Biochemist: The target is a SnoaL-like protein from Actinomycetospora, possibly a single domain of it, and the binder is a 77-residue minibinder.

Target sequence: MSGTTSAELEATVRGYMDACTSGDADAVAAHLAGNARHFFPPDMYDGPWVGARVIAQRWATAVRERGSSWTVDAIVVDEPRRQAVCEWTHHKGSLGVILRGAEWYEFDDDGLITEIRAYYASPQASGYERLELGGFEYAERGYPYP

Starting binder: MTEEELEEARQEALRLVKELVEAGKTDFEDLKKMIIKLAKEYGVSMDVPDIILVAMVKNGVELTEEVKSLAYALIKF

The two are predicted to dock like this:
């Protein structure tokens, strides 16, 4: 029960993403179970990343090296199954690169994240520096970096 | 790639871009050759194009849309 209400799980996802954006690896790791795993599409970041410290360091490096930041643009929580899905935007600020996607979260009994499965939108026809949905009205819907 | 291999790639990318800048060789064809060379050397995961583009920014090279598209076109997804 501790840390596993719908509101608490949502706060954990938002806190994790804020911690990633902060570039503070200790803050990131505090949201993750020690053996957490982060899965990616093939050829993305040589995943899966295994371990809270590995995940935390890789995102802190992303902030330091390429000015990465993340927003949680939408979120759905399934408290009984201790799962959540968020829609996110990843901005590589130093590069002007925008990636949209979603990711599935699983949590342990204490509300720490044990698994992250990331799903990226497709590349645009003219290049891979922007991954977005086709025909989606990002600006009208209030998303960052339209 | 291991963290050690990623760091090696970062340092090599920085070195190559710096050499191009010092030689005045930063047009698209020069950058394209460097991007392809690094992709062959270190692979095509997302880390590699990110590393290359960061190396360009750190050396003051403008990231045109054409260059970004090339770097990311080497990613398999």
């Amino acid at each position: 029960m501790s840390g596993t209400t719908s509101a608490e799980l949502e706060a954990t996802v938002r806190g994790y993403m804020d911690a990633c954006t902060s570039g503070d690896a200790d803050a990131v790791a505090a949201h993750l179970a020690g053996n957490a795993r982060h899965f990616f599409p093939p050829d993305m970041y040589d995943g899966p990343w295994v371990g809270a410290r590995v995940i935390a360091q890789r995102w802190a490096t992303a902030v330091r090296e390429r000015g990465s930041s993340w927003t949680v643009d939408a979120i759905v929580v399934d408290e009984p199954r201790r799962q959540a899905v968020c829609e996110w935007t990843h901005h590589k600020g130093s590069l002007g690169v925008i990636l949209r996607g979603a990711e599935w979260y699983e949590f342990d009994d204490d509300g720490l994240i044990t698994e992250i499965r990331a799903y990226y939108a497709s590349p645009q026809a003219s290049g891979y520096e922007r991954l977005e949905l086709g025909g989606f009205e990002y600006a009208e819907r209030g998303y960052p970096y339209p | 790639m291991t963290e050690e291999e990623l760091e090696e790639a970062r340092q090599e990318a920085l070195r190559l871009v710096k050499e191009l800048v010092e030689a005045g060789k930063t047009d698209f064809e020069d950058l394209k050759k460097m991007i392809i060379k690094l992709a062959k050397e270190y692979g095509v995961s997302m880390d590699v194009p990110d590393i290359i583009l960061v190396a360009m920014v750190k050396n003051g090279v403008e990231l045109t849309e054409e260059v970004k598209s090339l770097a990311y076109a080497l990613i398999k997804f």

Where is the site?

Structural biologist: It spans the target's loop from Pro41 to Asp46, the helix bearing Arg58, Glu65 and Arg66, the stretch from Lys92 to Val97, and the loop around Tyr128 and Glu129. The binder faces it mainly with its third and fourth helices. All structures and binding outcomes here are computed, with no measured affinities behind them.

Biochemist: With the starting binder as the reference, what does K68T do?

Structural biologist: Lys68, in the binder's fourth helix, hydrogen-bonds to the backbone of target Leu95 and lies against target Glu129. Predicted binding is weaker with the edit. Threonine still touches Glu129 but loses the hydrogen bond, probably for lack of reach. The binder's Glu3 also loses its salt bridge to target Arg58.

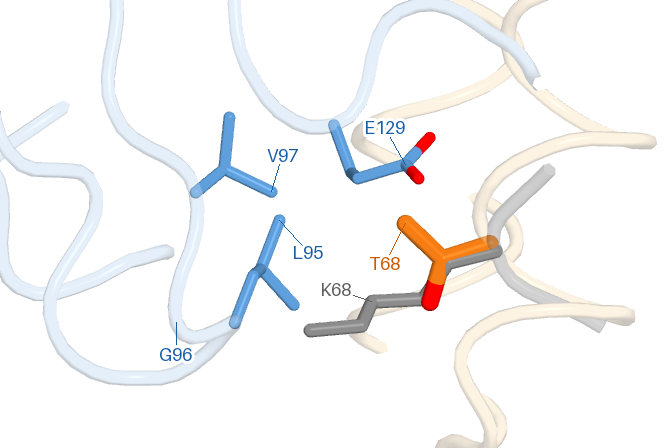
K68T near target Leu95 and Glu129, with the old side chain gray, the new one orange and target residues blue. These views use one predicted model apiece and draw its polar contacts as dashes; the discussion ignores those that don't recur across predictions.

Biochemist: What about K68M+S69G+F77Y?

Structural biologist: Besides Lys68, this replaces Ser69, which hydrogen-bonds to target Glu129, and the terminal Phe77, which rests on target Met44, Pro123 and Leu131. The variant underperforms in silico, and its placement is uncertain. Removing hydrogen-bonding side chains may contribute, but the edits cannot be separated.

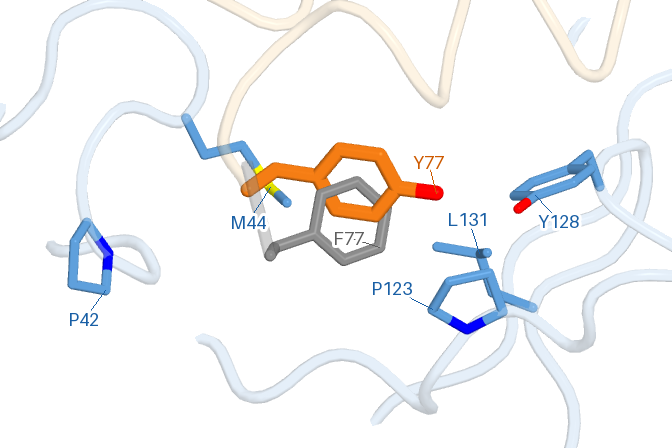
F77Y with target Met44, Pro123 and Leu131.

Biochemist: And L53A+Y72H?

Structural biologist: Leu53, in the binder's third helix, meets target Leu95, while Tyr72, in the fourth, lies against target Val97 and Tyr128. The variant scores far below the reference, with no reliable bound arrangement. Both replacements are smaller, so lost hydrophobic contact is a plausible cause.

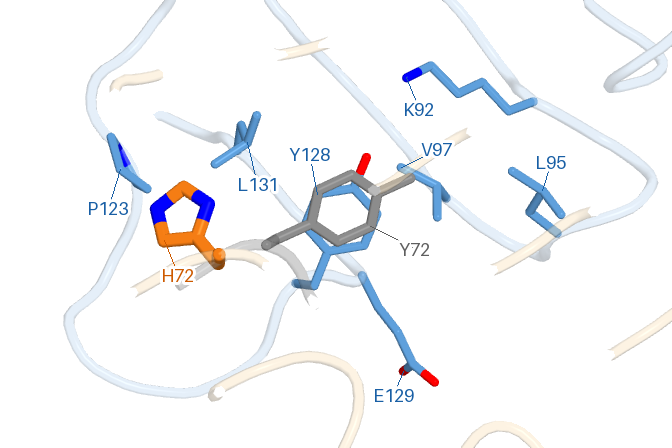
Y72H with target Lys92, Val97 and Tyr128.

Biochemist: How does F77Y fare alone?

Structural biologist: It adds a hydroxyl to the ring touching target Met44, Pro123 and Leu131. Predicted binding is about the same, and the reference stays. Tyrosine holds no consistent contact, suggesting that this terminal packing contributes little and that the earlier triple variant suffered more from its other edits.

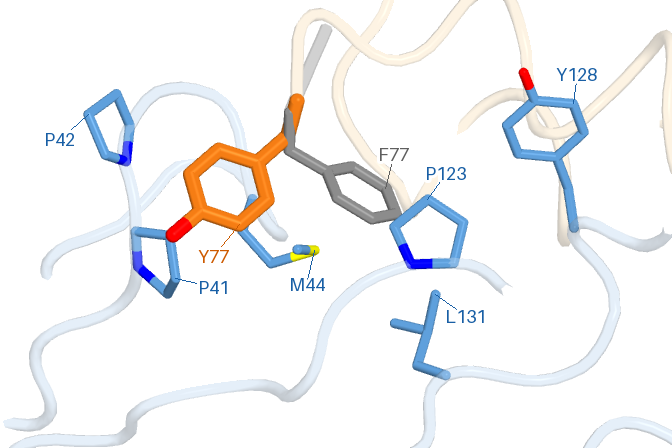
F77Y alone, beside target Met44, Pro123 and Leu131.

Biochemist: What happens with E65K?

Structural biologist: The binder's Glu65, in the fourth helix, sits near target Glu129, acid beside acid. The modelled interaction gets stronger, and this becomes the reference. Lysine lies against target Ser126 and Glu129, and the binder's Ser69 gains a hydrogen bond to the backbone of target Tyr128. Replacing repulsion with a complementary charge is the likely reason, although no salt bridge appears.

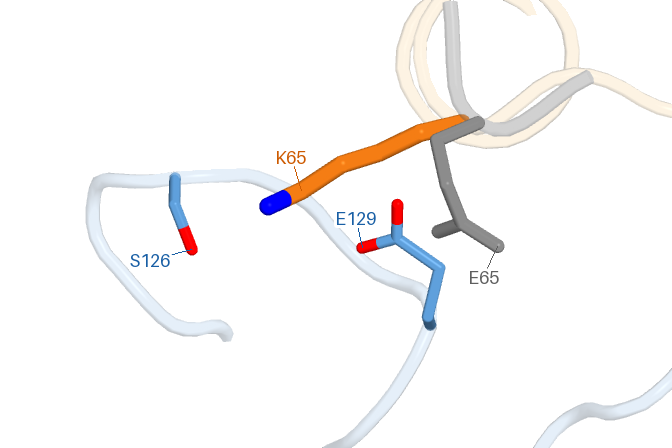
E65K with target Ser126 and Glu129.

Biochemist: Then D30N+M56L+K65E?

Structural biologist: The binder's Asp30 and Met56 have no lasting target contacts, while Lys65 touches target Ser126 and Glu129. The combination is predicted to destabilize the complex. Positions 30 and 56 stay out of contact, the like charges meet again, and Ser69 loses its bond to target Tyr128. That points to the reversal at 65.

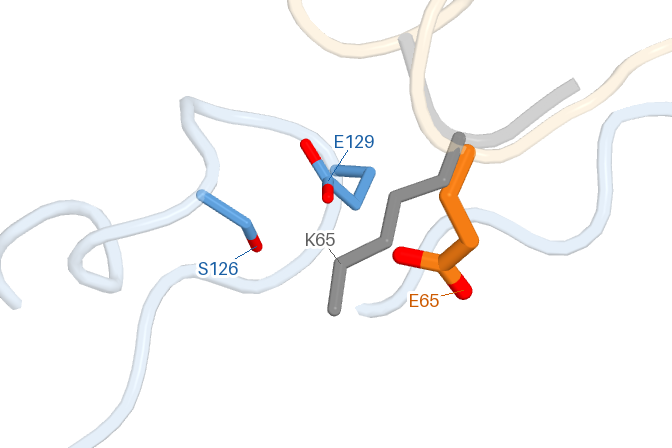
K65E with target Ser126 and Glu129.

Biochemist: What of K65Q+S69N?

Structural biologist: This replaces the lysine beside target Glu129 and the serine bonded to the backbone of target Tyr128. Predicted binding is weaker. Yet Gln65 hydrogen-bonds to Glu129, and Asn69 keeps the backbone bond. Perhaps a neutral partner suits that acid less well than a positive one, though neither edit is isolated.

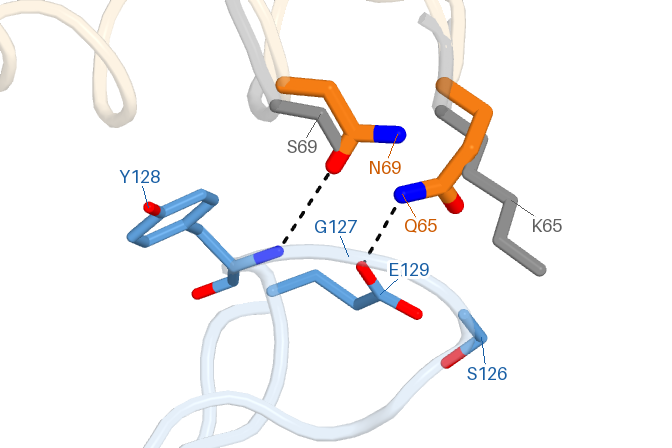
K65Q and S69N with target Ser126, Tyr128 and Glu129.

Biochemist: How about D50S+L53Q+F77I?

Structural biologist: Asp50, in the binder's third helix, forms salt bridges with target Arg66 and Lys92. Leu53 meets target Leu95, and Phe77 now touches target Pro123 and Tyr128. The modelled interaction gets much weaker, with no dependable pose. Serine cannot match aspartate's charge, and glutamine is a polar partner for leucine; either could be costly.

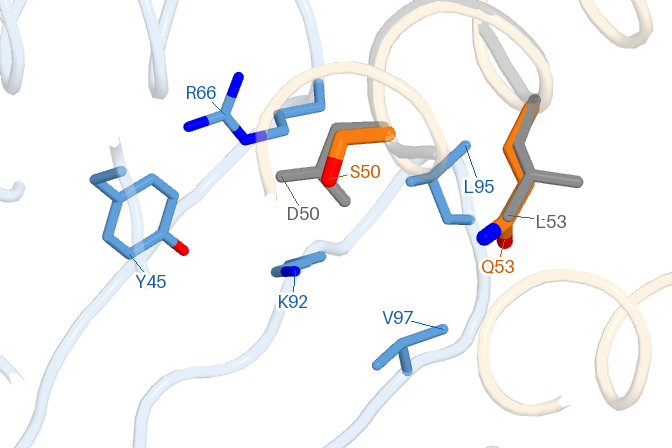
D50S and L53Q, laid onto the earlier design's pose, with target Arg66, Lys92 and Leu95.

Biochemist: And D47Q+K76R?

Structural biologist: The binder's Asp47 lies against target Tyr45 and forms a salt bridge with target Arg58, despite the target's Asp46 nearby. Lys76 only grazes target Pro42 and Asp43. This variant underperforms badly in silico and cannot be placed with confidence. Losing the salt bridge may outweigh any relief of repulsion, though Arg76 could share the blame.

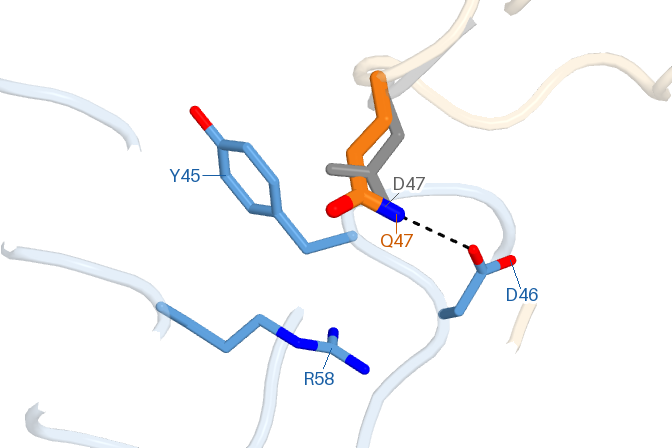
D47Q with target Tyr45, Asp46 and Arg58.

Biochemist: What does L53Q+K65A+K68R give?

Structural biologist: Leu53 touches target Leu95, both lysines flank target Glu129, and Lys68 bonds to the backbone of target Leu95 and Gly96. The variant scores far below the reference, and its binding mode is unresolved. Arginine preserves one charge, but the other lysine and the hydrophobic leucine are gone, so several causes are possible.

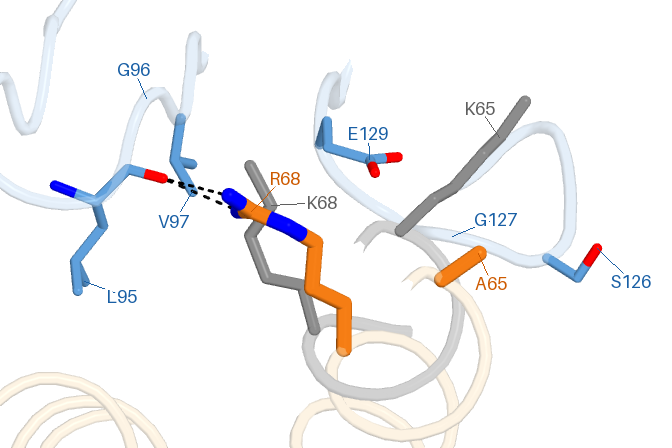
K65A and K68R with target Leu95, Gly96 and Glu129.

Biochemist: And L6M+S69N+L74K?

Structural biologist: Leu6, in the binder's first helix, brushes target Arg58, Ser69 bonds to the backbone of target Tyr128, and Leu74 has no persistent partner. The variant outperforms the reference in silico and replaces it. Met6 settles against Arg58, and Asn69 keeps the bond while adding contact with target Gly127. Lys74 stays out of contact, and Phe77 leaves Tyr128. The added packing may help, though credit is shared. Asparagine's presence here also suggests that K65Q caused the earlier setback.

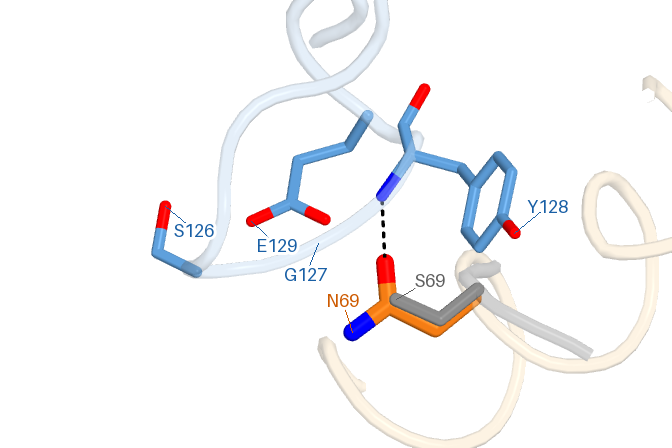
S69N with target Gly127 and Tyr128.

Biochemist: What follows from K58L+N69Q?

Structural biologist: The binder's Lys58, in the third helix, forms a salt bridge with the target's Glu65, and Asn69 fits against target Gly127 and Tyr128. Predicted binding is much weaker. Neither replacement holds a contact, and the binder's Tyr72 loses a hydrogen bond it has been making to target Lys92. The binder's Arg10 picks up target Glu65, apparently without compensating. Leucine lacks the charge, and glutamine may be too long.

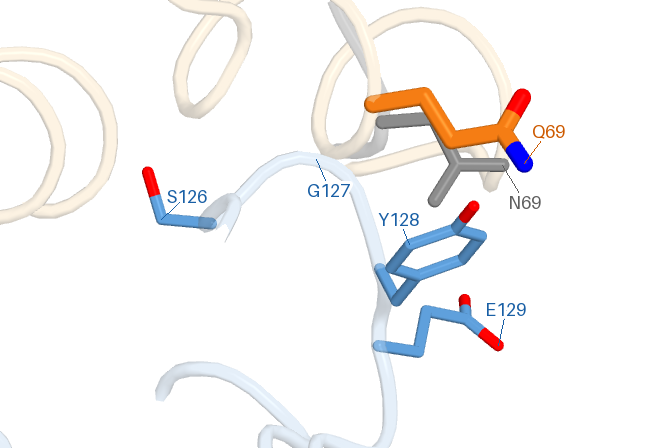
N69Q with target Gly127 and Tyr128.

Biochemist: What about D50Q+N69L+Y72N?

Structural biologist: Asp50 pairs with target Arg66 and Lys92, and Asn69 bonds to target Tyr128. Tyr72 bonds to that same Lys92 and touches target Val97 and Tyr128. The edits are predicted to destabilize the complex greatly, leaving no trustworthy pose. A charge, a hydrogen-bonding amide and an aromatic ring all go at once, so their separate costs are unknown.

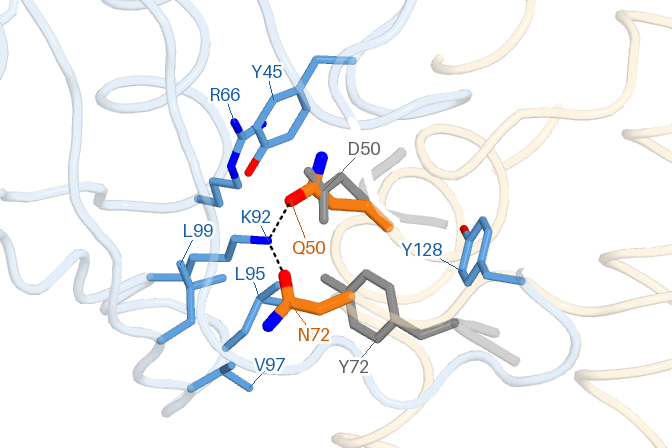
D50Q and Y72N with target Arg66, Lys92 and Tyr128.

Biochemist: How does M6F compare?

Structural biologist: The binder's Met6 rests against target Arg58. With phenylalanine, the modelled interaction gets weaker. The ring meets target Thr61 instead, while Lys65 loses target Ser126 and Tyr72 loses its bond to target Lys92. A rigid, bulky ring may shift the binder where flexible methionine adapts.

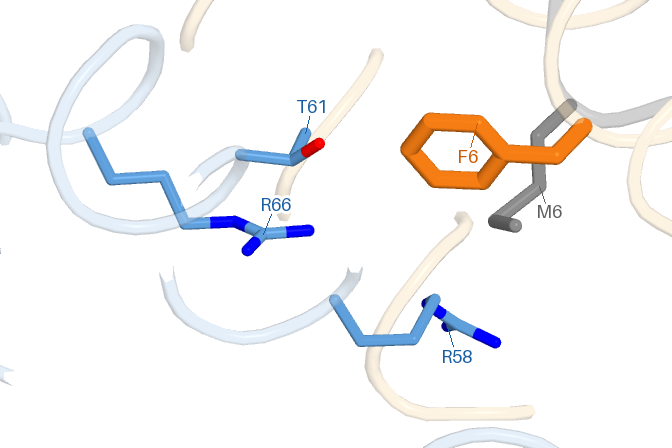
M6F with target Arg58 and Thr61.

Biochemist: And M46G+Y72S?

Structural biologist: The binder's Met46, early in the third helix, nestles against target Met44 and Tyr45 and shares a backbone hydrogen bond with target Asp43. Tyr72 engages target Lys92, Val97 and Tyr128. The variant scores far below the reference. Gly46 keeps only the backbone bond, and Ser72 touches only Tyr128. The binder's Asp50 and Leu53 gain contacts with Tyr128, but these seem a poor exchange for the large side chains.

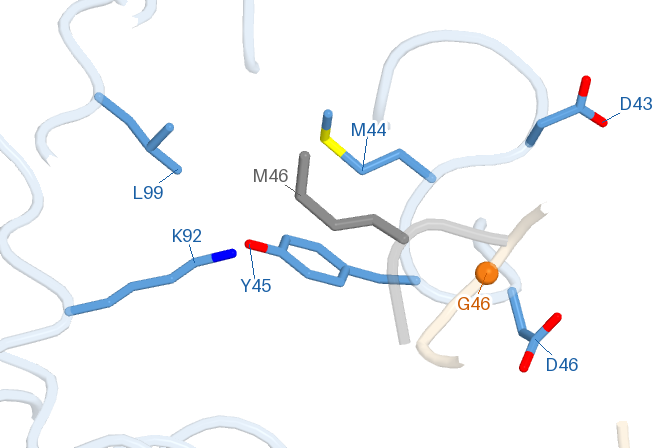
M46G with target Asp43, Met44 and Tyr45.

Biochemist: What does V44N+S45N do?

Structural biologist: Both sit in the loop before the binder's third helix, where Val44 skims target Asp43 and Ser45 now hydrogen-bonds to target Asp46. Predicted binding is stronger, making this the reference. The contacts do not explain why, since the asparagines do what their predecessors did. Elsewhere, Lys65 loses target Ser126, Tyr72 loses target Val97, and the binder's Arg10 approaches the like-charged target Arg64.

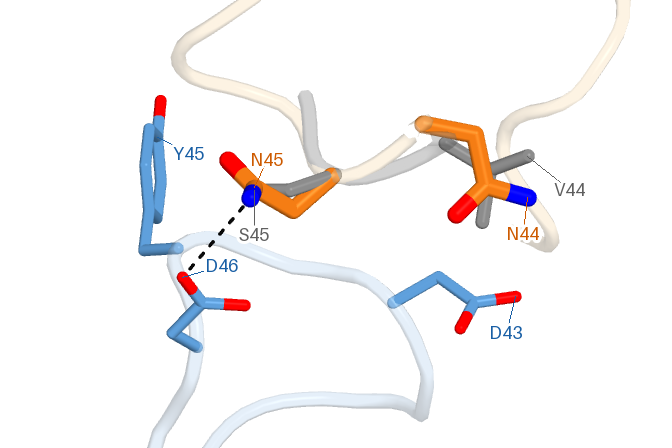
V44N and S45N with target Asp43 and Asp46.

Biochemist: And L53Y?

Structural biologist: The binder's Leu53 lies against target Leu95. Tyrosine makes the modelled interaction much weaker, with no credible placement. This single edit shows that the position is sensitive. Since alanine and glutamine also appear only in much poorer variants, it probably needs both leucine's size and its nonpolar character.

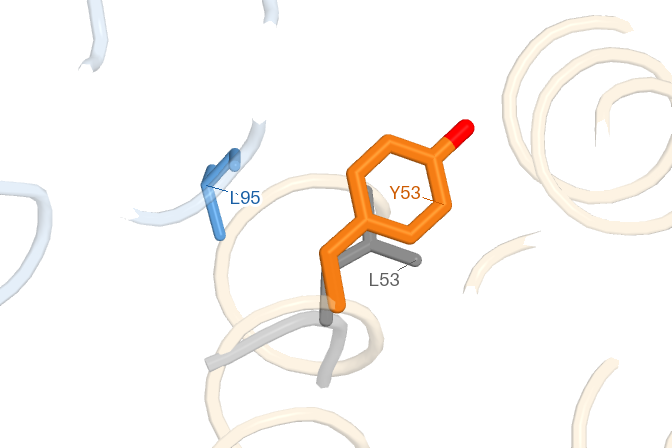
L53Y beside target Leu95.

Biochemist: What about L14E+A73Q?

Structural biologist: Leu14, in the binder's first helix, has no regular target contact, and Ala73 only just reaches target Tyr128. The variant scores level with the reference, which stays. Glu14 remains out of contact and Gln73 remains marginal, which probably explains the tolerance. Tyr72 regains target Val97 and Arg10 leaves target Arg64, without evident benefit.

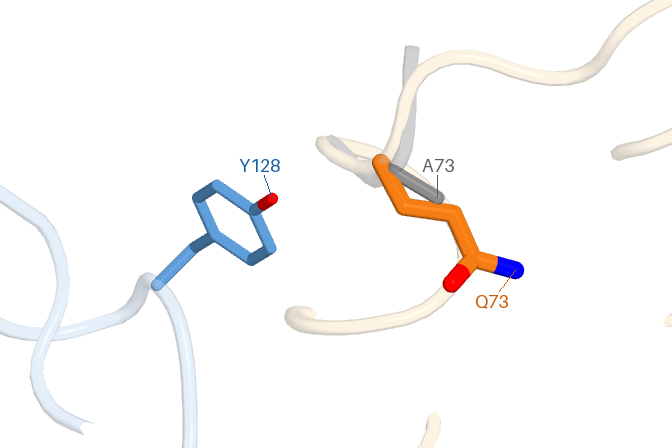
A73Q beside target Tyr128.

Biochemist: And E62K?

Structural biologist: Glu62, in the loop before the binder's fourth helix, has no stable target partner. Predicted binding is essentially unchanged, so the edit is not kept. Lysine finds no partner either. Compared with E65K, this suggests that reversing a charge helps only near a suitable target residue.

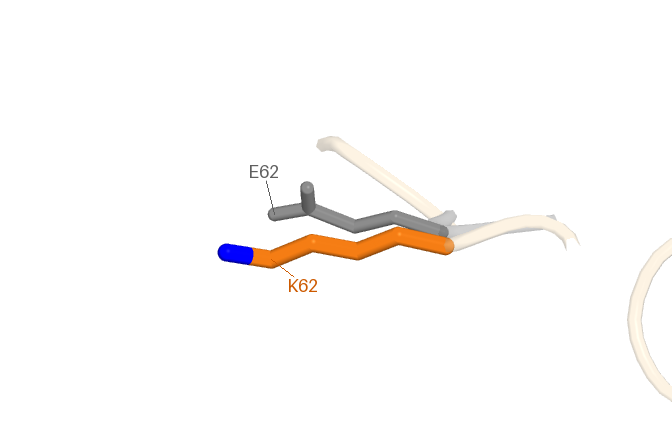
E62K, with no target residue close enough to be drawn.

Biochemist: Which design comes out best overall?

Structural biologist: The one carrying L6M+V44N+S45N+E65K+S69N+L74K. Its predicted binding is much stronger than the starting binder's, and its interface is modelled with confidence.

Final binder: MTEEEMEEARQEALRLVKELVEAGKTDFEDLKKMIIKLAKEYGNNMDVPDIILVAMVKNGVELTKEVKNLAYAKIKF

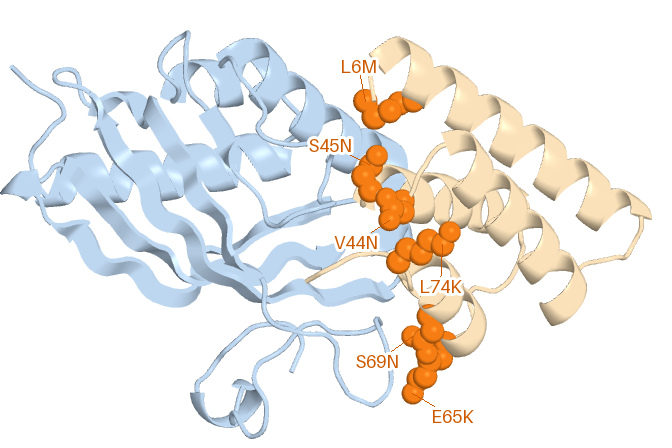
The whole final complex, with the target pale blue, the binder pale orange and side chains that differ from the start as orange spheres.

Biochemist: So what does this target want from a binder?

Structural biologist: The predictions favor matched charges around closely fitting hydrophobic contacts. Single edits give the clearest evidence: lysine at binder position 65 beside target Glu129, the long Lys68 reaching the target's backbone, leucine at 53 against target Leu95, and methionine over phenylalanine at 6 near target Arg58.

Combined edits support, less certainly, keeping the binder's Asp47 for target Arg58, Asp50 for target Arg66 and Lys92, and Lys58 for target Glu65. They also favor the bulk of Met46 against target Met44 and Tyr45, an aromatic Tyr72 against target Tyr128, and a short polar residue at 69 for that tyrosine's backbone. The binder's asparagines at 44 and 45 help as a pair, for unclear reasons, while positions 14, 62, 73 and 77 appear tolerant.

The changes to avoid, on these predictions, are an acid facing target Glu129, loss of the salt-bridging charges, shrinking the large contact residues, and aromatic rings at binder positions 6 or 53.